The target is an ABM domain-containing protein from Actinomycetes.

Target sequence: MAVVRTTRFQVDPEVVDEFLRRRAVMIDTLRQAFPGLVQARLARVDERTWVDTWLWESAEHVQAALGGAATIPAVPAAFELVSDAEAEQAEVVDAR

Starting antibody Fv, numbered sequentially along each chain: VH: EVQLVQSGPELKKPGASVKVSCKASGYTITNYNMNWVRQAPGQGLEWMGWIMGIFGLPTYADDFKGRFVFSLDTSVSTAYLQISSLKAEDTAVYYCERRSKTSNWGQGTLVTVSS VL: DIQVTQSPSSLSASVGDRVTITCITSTDIGNDLNWYQQKPGKVPKLLISGASSLQPGVPSRFSGSGSGTDFTLTISSLQPEDVATYYCLQTYSRINTFGQGTKVEIK

Co-folded model of the target and the binder:
Amino acid sequence: MAVVRTTRFQVDPEVVDEFLRRRAVMIDTLRQAFPGLVQARLARVDERTWVDTWLWESAEHVQAALGGAATIPAVPAAFELVSDAEAEQAEVVDAR
Amino acid sequence: EVQLVQSGPELKKPGASVKVSCKASGYTITNYNMNWVRQAPGQGLEWMGWIMGIFGLPTYADDFKGRFVFSLDTSVSTAYLQISSLKAEDTAVYYCERRSKTSNWGQGTLVTVSS
Amino acid sequence: DIQVTQSPSSLSASVGDRVTITCITSTDIGNDLNWYQQKPGKVPKLLISGASSLQPGVPSRFSGSGSGTDFTLTISSLQPEDVATYYCLQTYSRINTFGQGTKVEIK
Repeated sequence: MAVVRTTRFQVDPEVVDEFLRRRAVMIDTLRQAFPGLVQARLARVDERTWVDTWLWESAEHVQAALGGAATIPAVPAAFELVSDAEAEQAEVVDAR
Repeated sequence: EVQLVQSGPELKKPGASVKVSCKASGYTITNYNMNWVRQAPGQGLEWMGWIMGIFGLPTYADDFKGRFVFSLDTSVSTAYLQISSLKAEDTAVYYCERRSKTSNWGQGTLVTVSS
Repeated sequence: DIQVTQSPSSLSASVGDRVTITCITSTDIGNDLNWYQQKPGKVPKLLISGASSLQPGVPSRFSGSGSGTDFTLTISSLQPEDVATYYCLQTYSRINTFGQGTKVEIK
């Protein structure tokens, strides 16, 4: 069952360009290390607030990534620029 | 409902270590940051830092870099604060806090360091 | 780091009095300021988030105002159960900062 993991967080406007660069490296590295990441979509709510939506093939793929991703240096490097992160996970029941 | 239940009071000698636990229930610990707050006797609240539930990534306020270590064990939904090389000035109540649109606090853990 | 200066450090007022507590930050933080109440012997409790958003179950005599660098917590009519220490917290930066606290007592 496909799942969506949505994370809402803050990024200081002065470091947005660097955050986007580090995020791109993180996603590329995560895809090489962990199967099942289908799509990652980052949206901006306001100057500091972002919503990042990651579509995964299954909850099992998410658990594998959560359990192992911190050892990949690109992951902590991106999250050093993030604060107040909150996440939720939901099953996909319809997609068009 | 969200609950944070902390481990009981500790009495330690200088130079020892302590590990305070904060067991979370009513939510998924990997979805939120966990804050740690210190209050020395008769003193105000001091923000120590947080550990990001996503990947267990800690951030420390400057005064708490070094001897203070935050960690998570997601298999038992528990956050930890470890203090090494304890000093008398570490005597305080230590709180965990989950902050989102609301705020949930543990009951506090008194750590007493004396000779 | 963002510095937060809270004043006064203590105050004493009569039941029914209007009480104001201020926090001033060293830089513009928008509205990223929380107010906490800690009654004697109790854990802290969030009263107000985002400078002005009252938490569920908090009496309407509490209000928060301000943005940028100057913030105020107001108790419109002080009650005996409001005896506590009040703290502001800036949450704008990755490193959060509490104010020093304001101890409120009844005369």

All structures and binding effects described here come from computed models of the complex, not from measurements.

The first design combines heavy F55Q with light R94W. Heavy F55, in CDR-H2, rests against target L66, A69, V75 and F79, while light R94, in CDR-L3, hydrogen-bonds to the backbone of target F79, E80 and V82. The pair scores far below the starting design and is dropped. The antibody can no longer be placed reliably on the target. Glutamine is polar for such a hydrophobic patch, and tryptophan cannot reproduce arginine's spread of hydrogen bonds, so either change could be responsible.

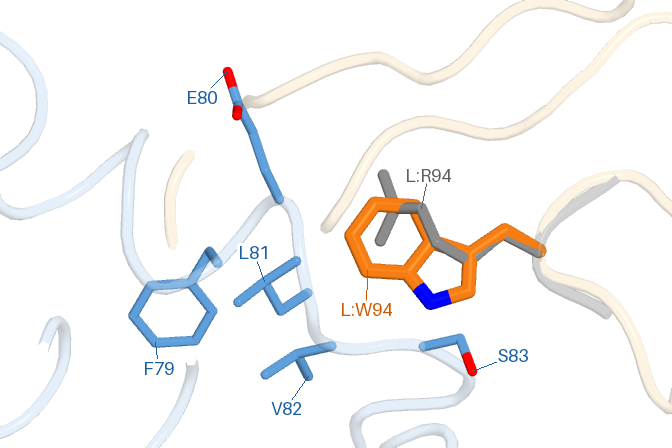
Light R94W, overlaid on the earlier pose, near target F79 to S83, with the old side chain gray, the new one orange and target residues blue. These views use one predicted model apiece and draw its polar contacts as dashes; some don't hold up in repeat predictions, and the text doesn't count them.

Heavy S100V and light Y92F each remove a hydroxyl. Heavy S100, in CDR-H3, only grazes target E86, whereas light Y92 lies against target R48 and hydrogen-bonds to it through both backbone and side chain. Predicted binding is greatly reduced. The pose is again uncertain, so one can only suspect that at least one hydroxyl matters.

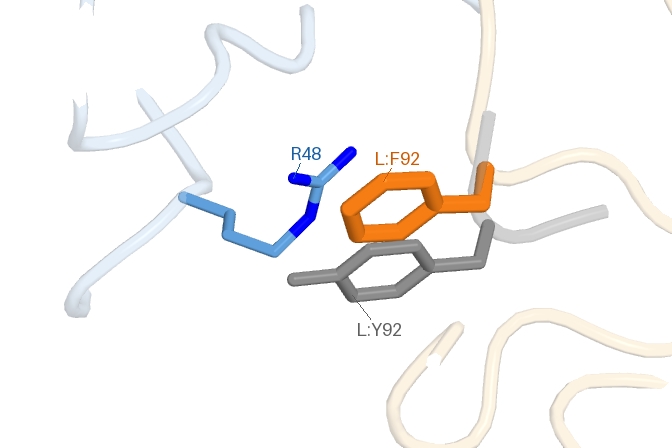
Light Y92F beside target R48.

Next comes heavy I54T/R99M. Heavy I54 makes nonpolar contact with target T7, F79 and A87, and heavy R99 brushes target E86. This design is predicted to strengthen binding and becomes the best design so far. Heavy T54 now hydrogen-bonds to target R5, heavy M99 remains marginal, and heavy M52 loses contact with target A85. A hydroxyl within reach of the arginine is the likeliest source of the gain, although the two changes are not separated here.

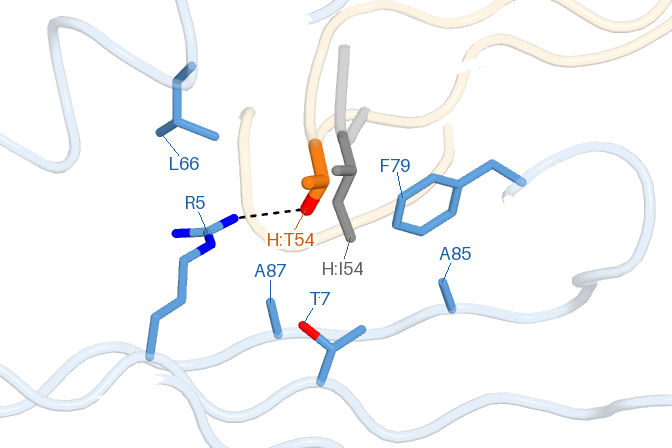
Heavy I54T among target R5, T7, F79 and A87.

In this new background, heavy S100 hydrogen-bonds to target E86. Changing it alone, as heavy S100D, is predicted to be strongly deleterious. The aspartate puts a negative charge next to the glutamate, probably turning a favorable pairing into repulsion.

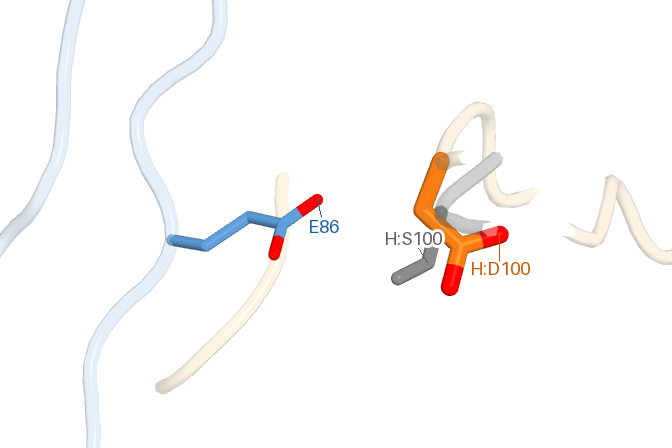
Heavy S100D beside target E86.

Heavy L57V/S100F alters the same serine along with a CDR-H2 leucine that touches target A70, P76 and F79. The result scores far below the best design so far. The shorter valine no longer reaches target A70, and the phenylalanine lies against target E86 without a hydrogen bond. Either loss may outweigh the contact that heavy M52 regains with target A85.

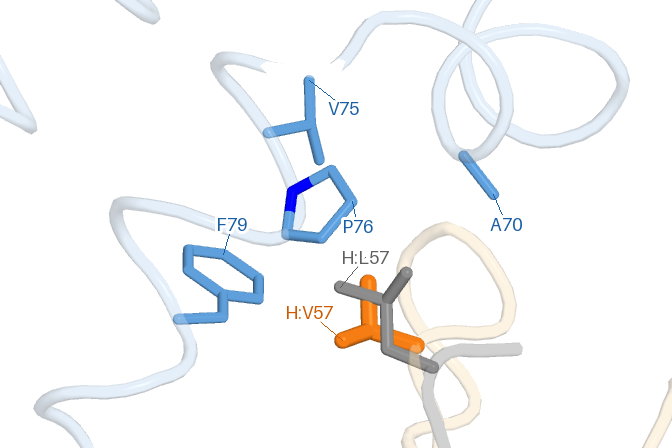
Heavy L57V near target A70, P76 and F79.

Light R94Y replaces the arginine that bonds to the backbone of target F79, E80 and V82 and leans on E80 and S83. The change is expected to reduce affinity sharply. Tyrosine keeps only a faint contact with target S83. Arginine can donate hydrogen bonds to several carbonyls at once, as found at a helix end, and neither aromatic residue tried here seems able to substitute.

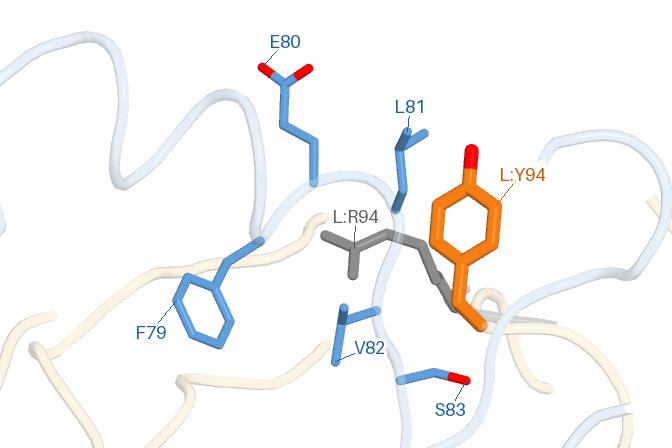
Light R94Y beside target F79, E80, V82 and S83.

Heavy N33Q/W50F changes two residues with little direct contact: the CDR-H1 asparagine skims target D84 and A85, and the tryptophan skims target V82. Predicted binding is improved, and both changes are carried forward. The longer glutamine reaches the backbone of target D84 with a hydrogen bond, while heavy F50 stays peripheral. Nearby, heavy M52 recovers target A85 and light R94 gains target L81, though heavy T30 loses target L66. The gain could come from the new bond or from neighbors settling around a smaller ring.

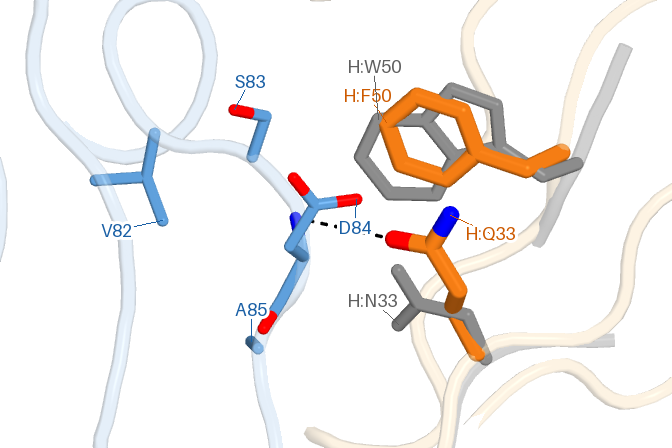
Heavy N33Q/W50F along target V82 to A85.

Heavy Y32 lays its ring against target E86. With heavy Y32D, the design scores below the best design so far. As at heavy position 100, an aspartate ends up close to this glutamate, and repulsion probably compounds the loss of the ring.

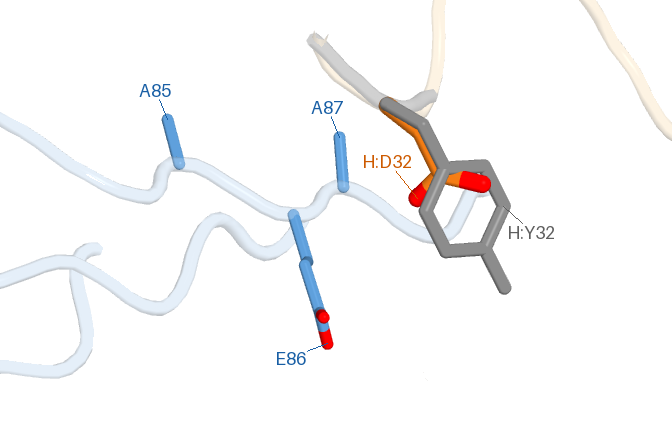
Heavy Y32D near target E86.

Heavy T54S removes a methyl group from the residue that hydrogen-bonds to target R5. It is expected to enhance affinity and is kept. Serine makes the same bond, so the contacts do not explain the gain; the smaller side chain may simply fit more easily.

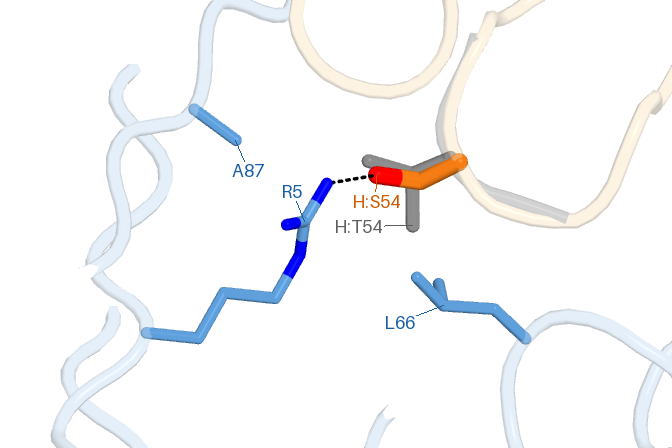
Heavy T54S near target R5, L66 and A87.

The next design pairs heavy Q33N with light T91R. The glutamine bonds to the backbone of target D84, which the CDR-L3 threonine hardly reaches. Together the changes are predicted to be beneficial, giving a new best design so far. The restored asparagine gives up the backbone bond, but light R91 forms a salt bridge with target D84. Pairing that charge plausibly more than repays the loss.

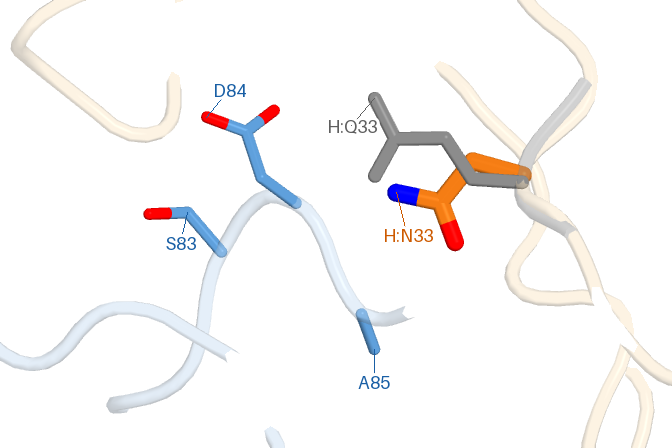
Heavy Q33N beside target S83, D84 and A85.

Heavy Y32F/N33G trims both the tyrosine on target E86 and the asparagine that lightly touches target D84 and A85. It is predicted to weaken binding. Phenylalanine preserves the ring contact and glycine still grazes target A85, yet heavy M52 loses target A85 and heavy S100 loses its bond to target E86. The cost appears indirect, perhaps from a looser CDR-H1.

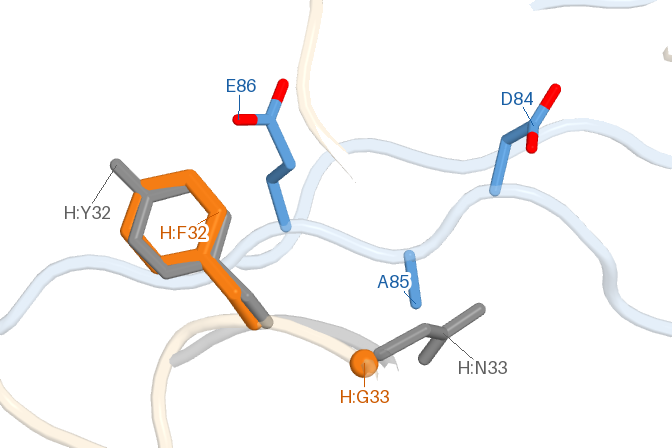
Heavy Y32F/N33G along target D84, A85 and E86.

In heavy M52F/M99R, the first methionine sits against target F79 and A85, and the second just brushes target E86. Predicted binding is reduced. The new residues make much the same contacts, with no salt bridge from the arginine, but the bond between heavy S100 and target E86 disappears. Either the rigid ring or the returning arginine may disturb the local fit.

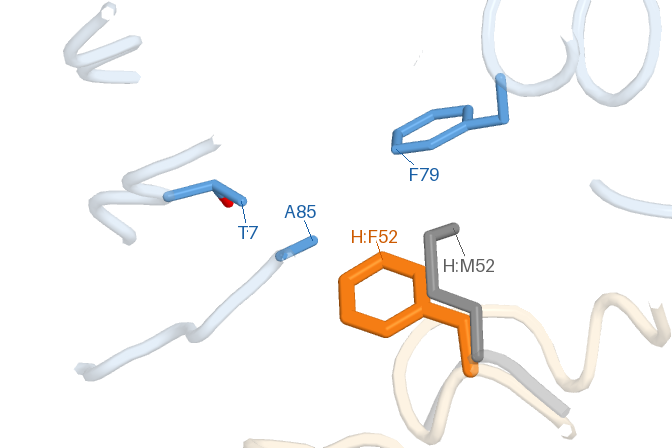
Heavy M52F near target T7, F79 and A85.

Heavy S54I puts the original isoleucine in place of the serine bonded to target R5. This design scores below the best design so far. Isoleucine touches target F79, A85 and A87 but cannot make the hydrogen bond. Together with the threonine and serine results, this suggests that a small hydroxyl is worth more here than extra hydrophobic contact.

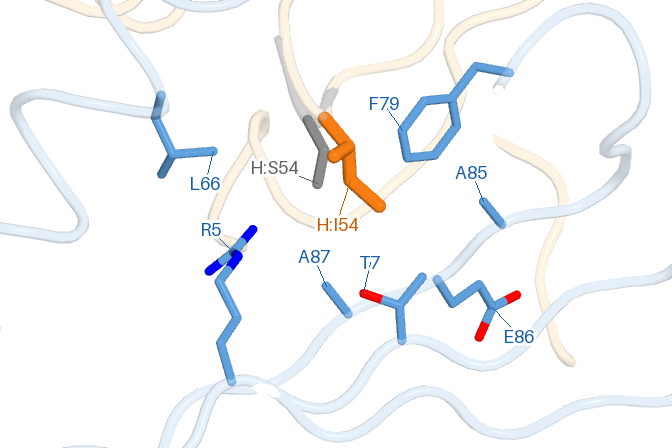
Heavy S54I among target R5, F79, A85 and A87.

Heavy N31E is then combined with light R91L. The asparagine hydrogen-bonds to target R5 and the backbone of target A87, and the arginine pairs with target D84. The combination is expected to reduce affinity. Glutamate keeps the backbone-to-backbone bond and contact with target A87 but loses both side-chain bonds, despite a charge that might seem to suit target R5. Leucine gives up the salt bridge. Both losses probably count, in unknown proportion.

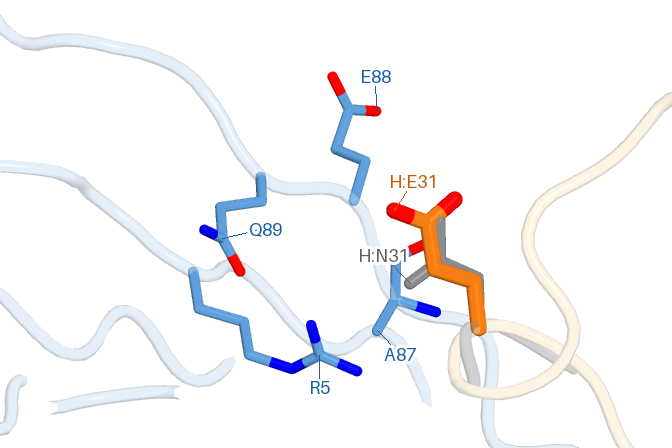
Heavy N31E near target R5 and A87.

Heavy Y32R and light D32Y change the ring on target E86 and a CDR-L1 aspartate with no consistent target contact. Predicted binding is essentially unchanged, and neither is adopted. Heavy R32 forms salt bridges with target E86 and E88 and bonds to the backbone of A87, while light Y32 bonds to target Q10 and touches R48. These additions do not explain the flat result, though exposed polar contacts often gain little over contacts with water.

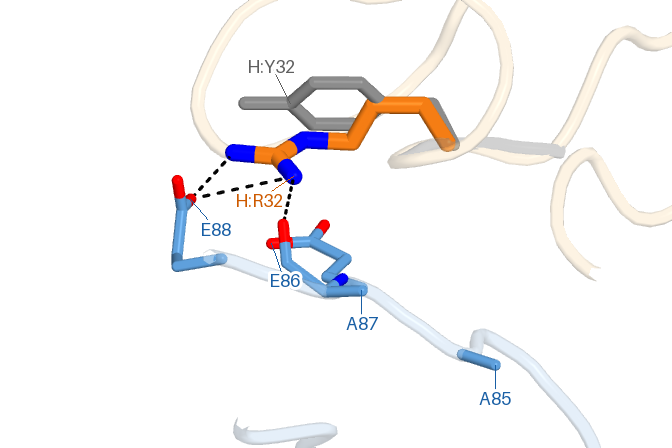
Heavy Y32R beside target E86, A87 and E88.

Heavy N33G with light Y92L removes the asparagine near target D84 and A85 and the tyrosine that bonds twice to target R48. Binding is predicted to weaken greatly. Leucine still touches target R48 but makes neither hydrogen bond. As in the earlier glycine design, heavy M52 loses target A85 and heavy S100 its bond to target E86. The larger drop this time suggests an added cost from losing light Y92.

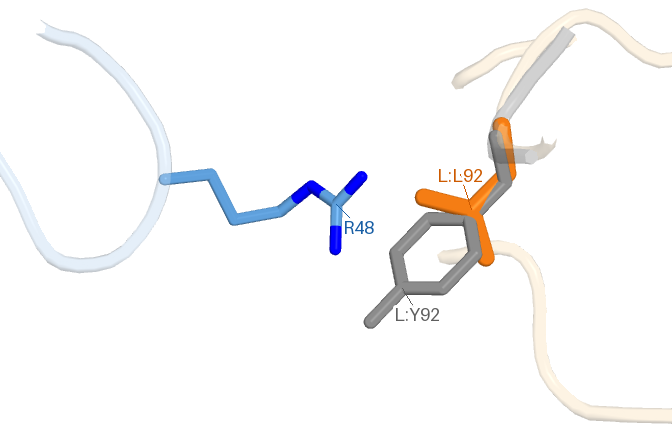
Light Y92L beside target R48.

Heavy Y32F/F55I changes the tyrosine on target E86 and the phenylalanine nestled among target A65, L66, A69, V75 and F79. The pair is predicted to be roughly neutral and is not kept. Heavy F32 retains its contact, but isoleucine reaches only target L66 and F79. Heavy M52 also loses target A85, heavy L57 loses target F79, and heavy S54 loses its bond to target R5. The contacts do not account for such tolerance, although position 55 does remain hydrophobic.

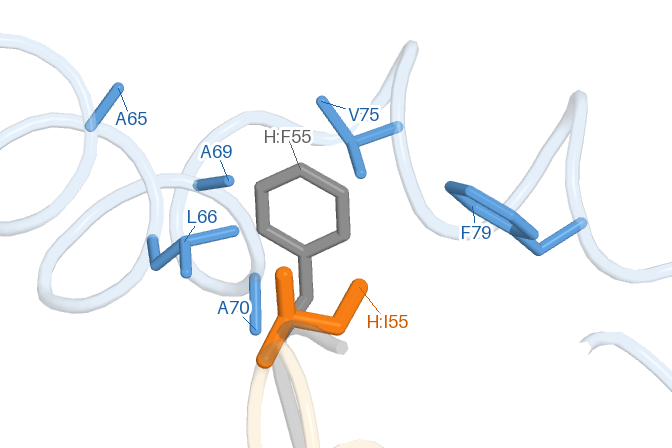
Heavy F55I near target A65, L66, A69, V75 and F79.

The best design overall carries heavy W50F/I54S/R99M and light T91R. It scores far above the starting design, and its interface is predicted with confidence.

Its sequence is: VH: EVQLVQSGPELKKPGASVKVSCKASGYTITNYNMNWVRQAPGQGLEWMGFIMGSFGLPTYADDFKGRFVFSLDTSVSTAYLQISSLKAEDTAVYYCERMSKTSNWGQGTLVTVSS VL: DIQVTQSPSSLSASVGDRVTITCITSTDIGNDLNWYQQKPGKVPKLLISGASSLQPGVPSRFSGSGSGTDFTLTISSLQPEDVATYYCLQRYSRINTFGQGTKVEIK

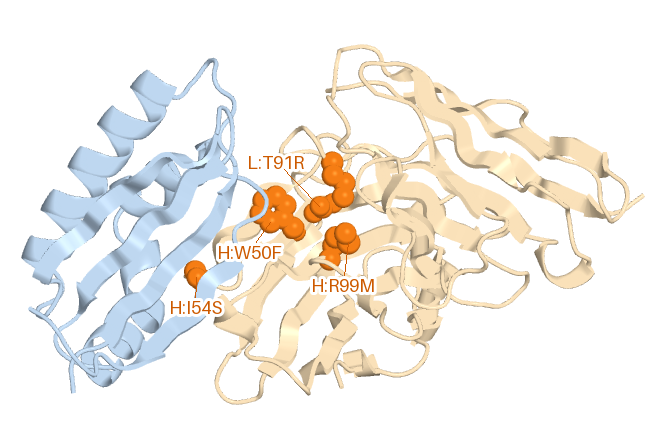
The whole final complex, with the target pale blue, the binder pale orange and side chains that differ from the start as orange spheres.

Against this target, the predictions favor a hydrophobic cluster supported by well-placed polar groups. Heavy M52, F55 and L57 cover target F79 and its nonpolar neighbors, with isoleucine apparently tolerated at position 55. Target R5 is best met by a small hydroxyl at heavy 54, serine ahead of threonine, while asparagine at heavy 31 links it to the backbone of target A87. On the light chain, the models favor arginine at 94 for the backbone of target F79, E80 and V82, arginine at 91 for target D84, and tyrosine at 92 for target R48, though the last two were changed only in pairs. Target E86 is well served by serine at heavy 100 and an aromatic ring at heavy 32, where arginine also seems acceptable.

The predictions disfavor acidic side chains near target E86, aromatic replacements for light R94 and, less certainly, glycine at heavy 33. Additional contacts alone do not ensure better predicted binding.